A lone lysine stands among the largely apolar side chains that line this site on bacterial gluconate 5-dehydrogenase, the target of a 71-residue minibinder. The structures and binding effects that follow, however believable, are computed and not measured.

Target sequence: MSIESLNAFSMDFFSLKGKTAIVTGGNSGLGQAFAMALAKAGANVFIPSFVKDNGETKEMIEKQGVEVDFMQVDITAEGAPQKIIAACCERFGTVDILVNNAGICKLNKVLDFGRADWDPMIDVNLTAAFELSYEAAKIMIPQKSGKIINICSLFSYIRWSMVTCLFCH

Starting binder: GRPRTFILIDGDEQVATITAYPDGRADVIFDRPLRDADRDAVRRVSGVDDPPDDRVTIPAPNLVLLAILLP

The binder's second helix lays Pro61, Val64, Leu65, Ala67 and Ile68 against the target's apolar face, and the backbone of its Leu70 hydrogen-bonds to that lysine, Lys147. Each round mutates the reference, the best binder so far.

In round 1, bearing p.Ile7Gly/p.Val64Phe, the binder is predicted to bind far less strongly, and no reliable pose emerges. Its Val64 normally nestles against target Phe34 and Leu38, where a ring may be too bulky. Ile7 has no lasting contact, but glycine could weaken the first strand, on which it sits.

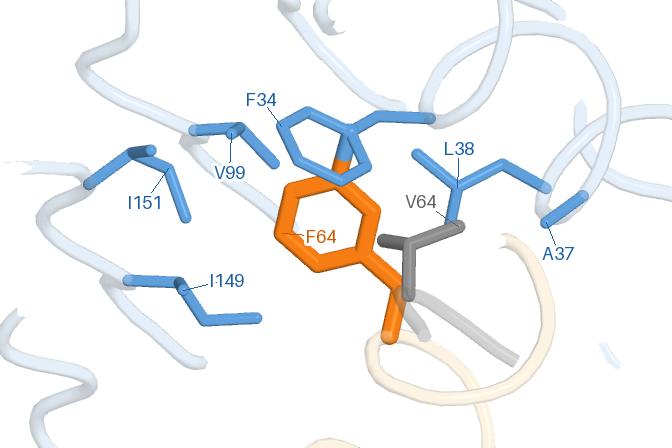
Close-up of p.Val64Phe near target Phe34, Leu38 and Ile149, with the old side chain gray, the new one orange and target residues blue. In every panel, a dashed line is a polar contact in that particular model; a bond that most other predictions lack is treated as absent in the text.

With p.Pro61Leu/p.Asn62Asp/p.Ala67Thr in place, round 2 predicts much poorer engagement and no dependable pose. In the reference, Pro61 meets target Ala33, Asn62 grazes target Ala37, and Ala67 meets target Ile149. Added bulk or charge may suit this close, apolar approach badly.

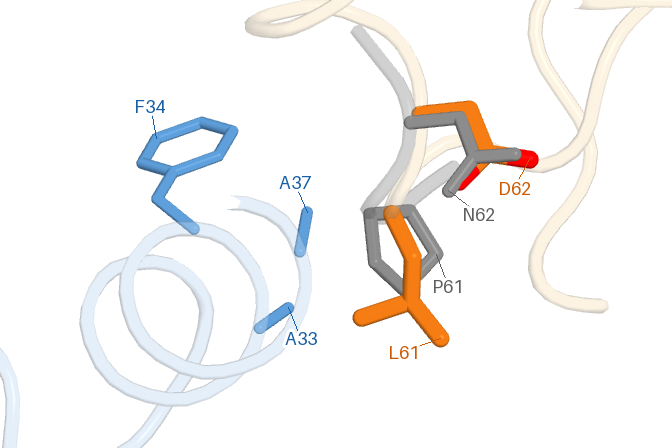
Close-up of p.Pro61Leu/p.Asn62Asp near target Ala33, Phe34 and Ala37.

Given p.Phe6Arg/p.Leu65Phe/p.Ile68Tyr, the round 3 variant is expected to fall short of the reference. The pose shifts, and the new helix rings reach additional target residues, including Phe14. Binder Arg6, however, loses the phenylalanine's contacts with target Leu30 and Ile151, which may outweigh the broader helix packing.

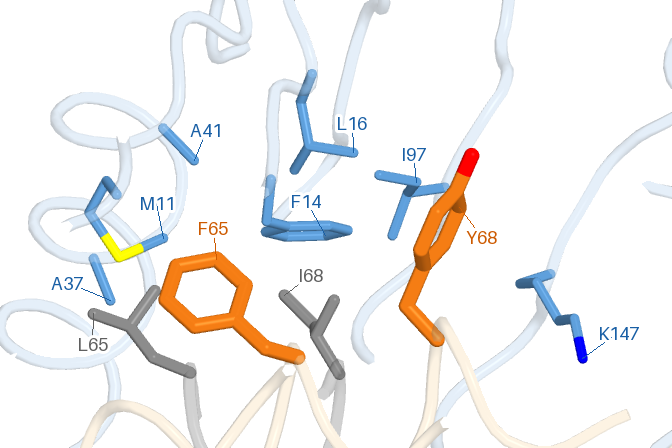
Close-up of p.Leu65Phe/p.Ile68Tyr near target Met11, Phe14, Leu16 and Ile97.

Under p.Arg44Tyr/p.Ala67Glu in round 4, computed affinity moves downward. In the binder's first helix, Tyr44 keeps contact with target Phe14 but forfeits the arginine's packing and hydrogen bond to target Phe13. Binder Glu67 puts a charge against apolar target Ile149, probably at a cost, and in the altered pose binder Phe6 leaves target Leu30.

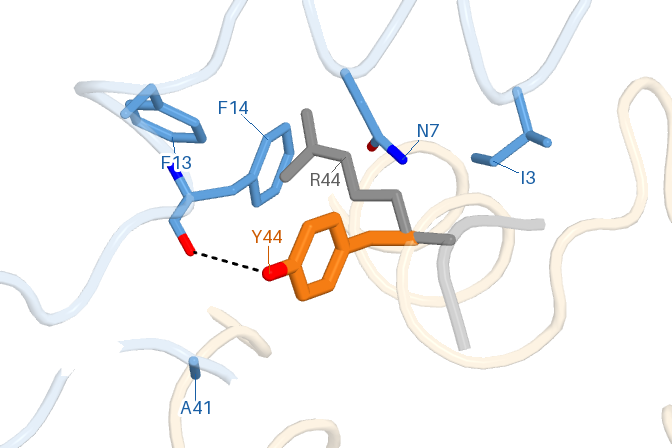
Close-up of p.Arg44Tyr near target Phe13 and Phe14.

Round 5 brings p.Arg4Leu/p.Val64Leu, and the predicted hold is far looser, with no credible pose. Even leucine may overfill the space that binder Val64 occupies beside target Phe34 and Leu38, although replacing binder Arg4, which rests on target Leu30, could equally be responsible.

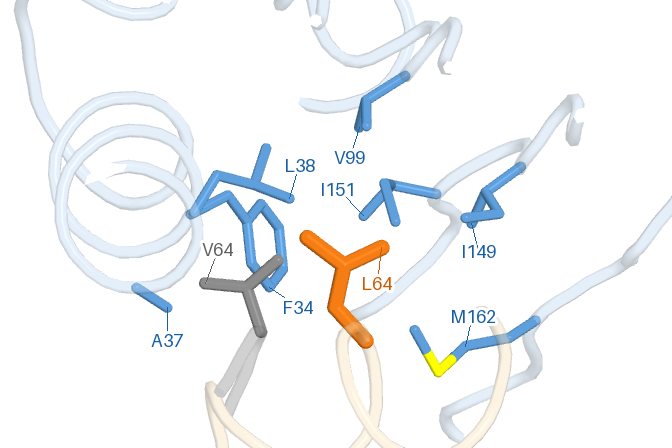
Close-up of p.Val64Leu near target Phe34, Leu38 and Val99.

If the binder takes on p.Phe6Gln/p.Ile68Met in round 6, its engagement will likely be impaired. In a shifted pose, its Met68 keeps target Ile97 and Ile149 and adds Lys147. Its Gln6, like the earlier arginine, finds no stable partner, suggesting that this position favors an apolar ring.

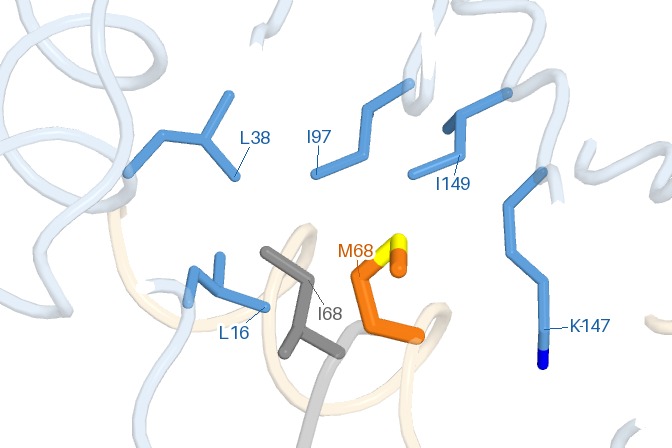
Close-up of p.Ile68Met near target Ile97, Lys147 and Ile149.

Bearing p.Thr5Val/p.Ala60Asp/p.Leu70Tyr in round 7, the binder is modelled as much weaker and cannot be placed reliably. Its Thr5 only brushes target Arg159, and its Leu70 bonds through the backbone, so their contacts explain little. A carboxylate at binder position 60, close to target Phe34, is one possible liability.

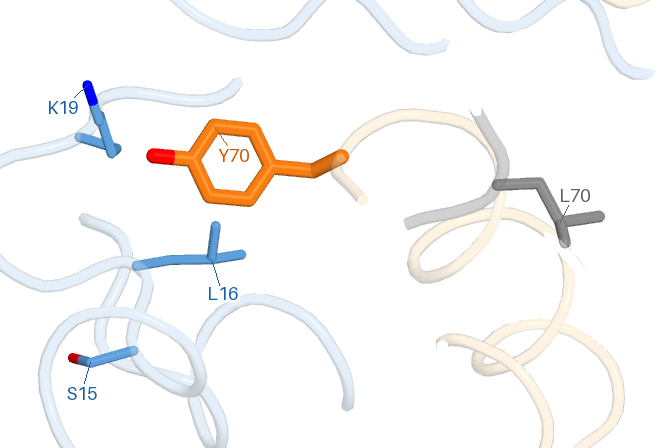
Close-up of p.Leu70Tyr, with the variant laid onto the earlier pose, near target Ser15, Leu16 and Lys19.

With p.Ile7Trp/p.Val64Asn in place for round 8, predicted engagement is far worse, and the pose is again uncertain. Asparagine would put a polar amide against target Phe34 and Leu38. The binder's Val64 looks hard to replace, though the tryptophan on its first strand may share the blame.

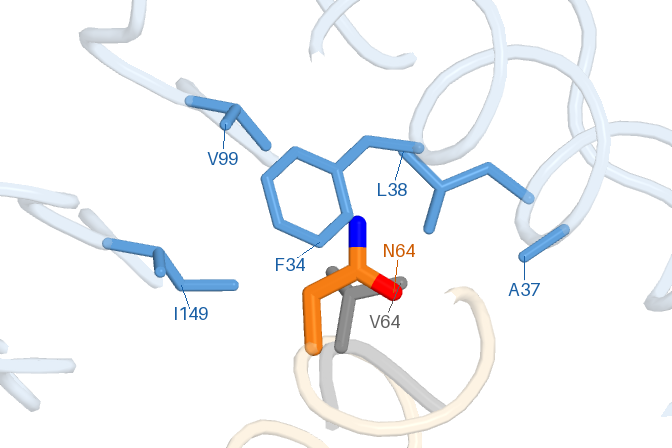
Close-up of p.Val64Asn near target Phe34, Leu38 and Ile149.

Given p.Ile9Leu/p.Ser46Trp, the round 9 variant is expected to surpass the reference, and both mutations carry forward. The pose shifts, and binder Leu9, unlike the isoleucine, packs against target Val163 and forms a backbone hydrogen bond with Thr164, suggesting strand pairing. Binder Ile68 also gains target Leu16 and Lys147. Binder Trp46, like the serine, has no persistent contact here, so its contribution is unclear.

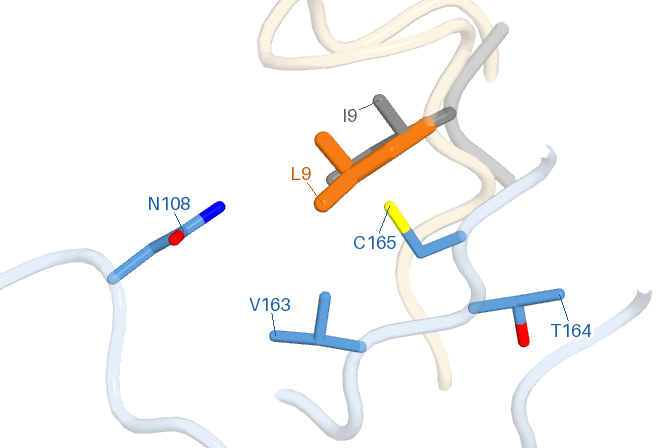
Close-up of p.Ile9Leu, with the old binder laid onto the new pose, near target Val163 and Thr164.

Under p.Leu8Trp/p.Asn62His/p.Pro71Asp in round 10, predicted affinity moves upward, making this the new reference. Where binder Leu8 skimmed target Thr164, the broad indole lies against target Met162, a plausible source of the gain. Binder His62 and Asp71 touch the target only lightly. The binder's Ala67 gains a backbone hydrogen bond to target Lys147 and trades target Ile149 for Met162.

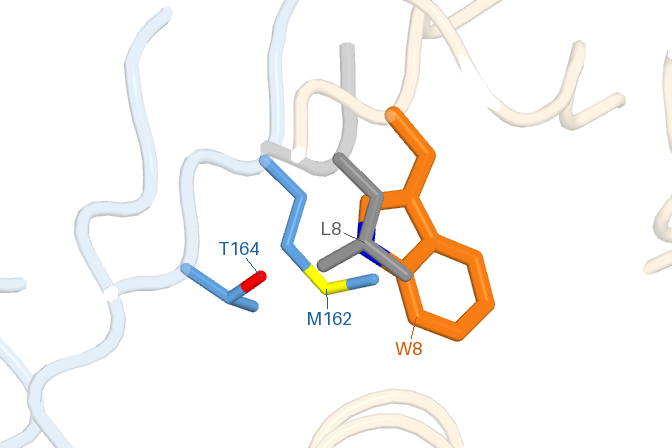
Close-up of p.Leu8Trp near target Met162 and Thr164.

Round 11 introduces p.His62Phe/p.Leu65Ile, and the computed hold is much looser. Binder Phe62 reaches target Leu6, Phe9 and Met11, but Ile65 gives up the leucine's contacts with target Phe9, Phe14, Ala37 and Ala41. The pose moves, and the binder's first strand loses contacts with target Trp160 and Met162. New helix contacts apparently cannot make up for these losses.

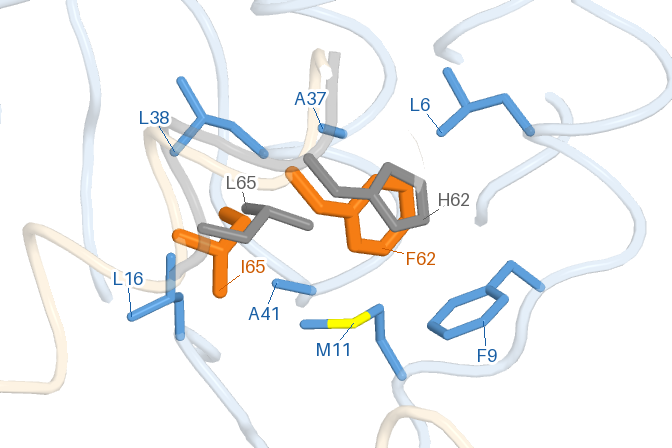
Close-up of p.His62Phe/p.Leu65Ile near target Leu6, Phe9, Met11 and Leu38.

If the binder takes on p.Ile7Lys/p.Ala60Ile in round 12, its engagement will likely be enhanced, and both mutations join the reference. Its Lys7 drops the isoleucine's packing against target Arg159 but keeps the backbone bonds to Trp160 and Met162, while its Ile60 only skims target Leu30 and Phe34. The benefit may be indirect, as binder Trp8 now packs against and hydrogen-bonds to target Thr164, and binder Phe6 gains target Ser161.

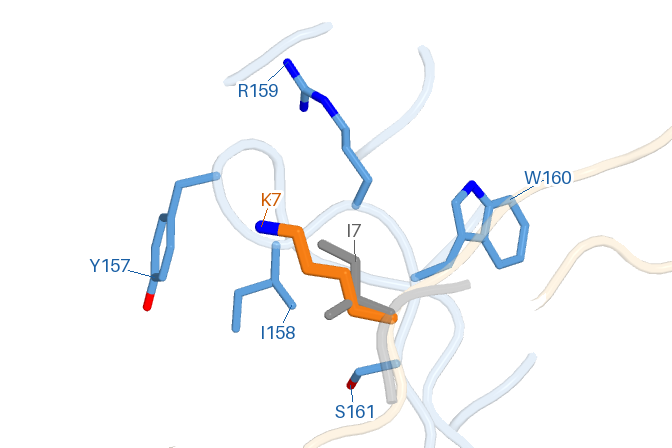
Close-up of p.Ile7Lys near target Arg159, Trp160 and Ser161.

Bearing p.Asp10Lys/p.Gly11Glu in round 13, the binder is predicted to bind about as strongly, and the reference stands. Neither new residue keeps a regular contact. Binder Gly11's backbone bond to target Thr164 disappears, as does binder Ala67's to target Lys147, so these bonds appear dispensable.

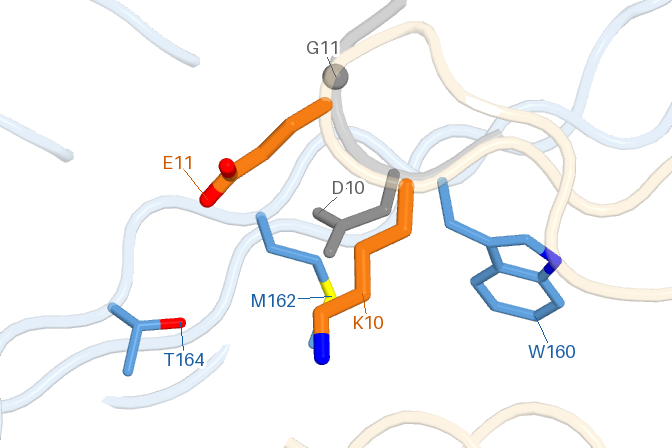
Close-up of p.Asp10Lys/p.Gly11Glu near target Met162 and Thr164.

With p.Asp10Thr/p.Arg44Thr/p.Pro59Thr in place, round 14 predicts far worse engagement and no trustworthy pose. Binder position 10 has already tolerated lysine. Suspicion therefore falls more on losing binder Arg44, which rests against target Phe13, or binder Pro59, which meets target Leu6.

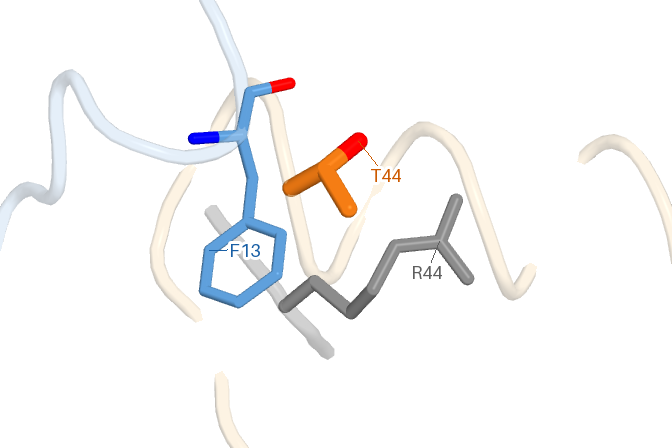
Close-up of p.Arg44Thr, with the variant laid onto the earlier pose, near target Phe13.

Given p.Phe6His/p.Arg44Asn, the round 15 variant is expected to fall far short of the reference. Binder Asn44 still meets target Phe13, but His6 abandons target Trp160 and Ser161 and merely grazes Leu154. Binder Lys7 and Trp8 lose their hydrogen bonds too, suggesting that the more hydrophobic phenylalanine helps seat the strand.

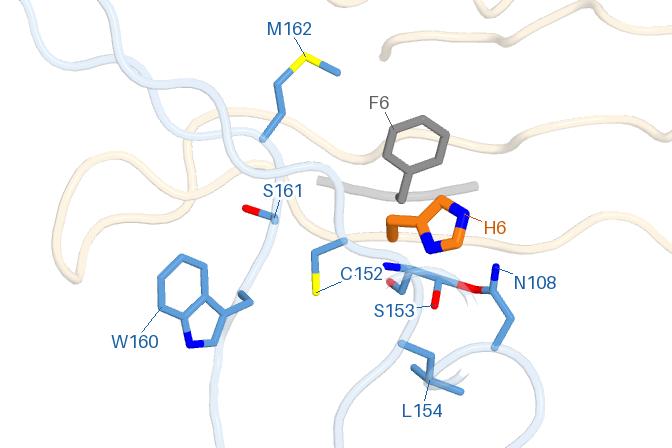
Close-up of p.Phe6His near target Leu154, Trp160 and Ser161.

Under p.Trp8Leu/p.Asp71Asn in round 16, modelled affinity moves downward. In a shifted pose, binder Leu8 meets target Ile158 and Trp160 instead of Met162 and Thr164, and binder Lys7 loses its bond to Trp160. Neutral Asn71 cannot keep the salt bridge that binder Asp71 now makes with target Lys147. Either loss could account for the decline.

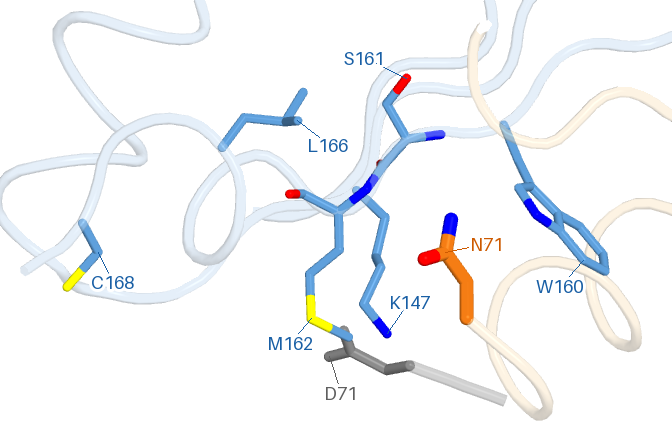
Close-up of p.Asp71Asn near target Lys147, Trp160, Met162 and Leu166.

The best design is the round 12 reference, p.Ile7Lys/p.Leu8Trp/p.Ile9Leu/p.Ser46Trp/p.Ala60Ile/p.Asn62His/p.Pro71Asp. It is predicted to bind far better than the starting binder, with a confidently modelled interface.

Its sequence: GRPRTFKWLDGDEQVATITAYPDGRADVIFDRPLRDADRDAVRRVWGVDDPPDDRVTIPIPHLVLLAILLD

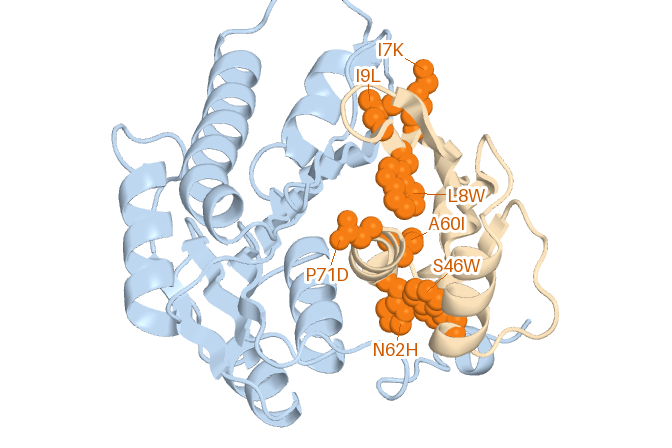
The final complex, with the target pale blue, the binder pale orange and side chains that differ from the start as orange spheres.

The predictions favor a binder that joins strand pairing to close apolar packing, although no mutation is tested alone. On the strand, binder Lys7 and Leu9 bond through their backbones to target Trp160, Met162 and Thr164, supported by large rings at binder positions 6 and 8. On the second helix, compact Val64 fits among target Phe34, Leu38, Val99 and Ile149, while aliphatic Leu65 and Ile68 cover target Phe14 and its neighbors. Binder Arg44, Val45 and Trp46 meet the target's Phe9, Phe13 and Phe14 between them, and an acid at binder position 71 complements target Lys147.

The same predictions argue against polar residues at binder position 6, larger or polar ones at 64, and acids beside the apolar face. They also disfavor extra helix contacts that come at the expense of the paired strand.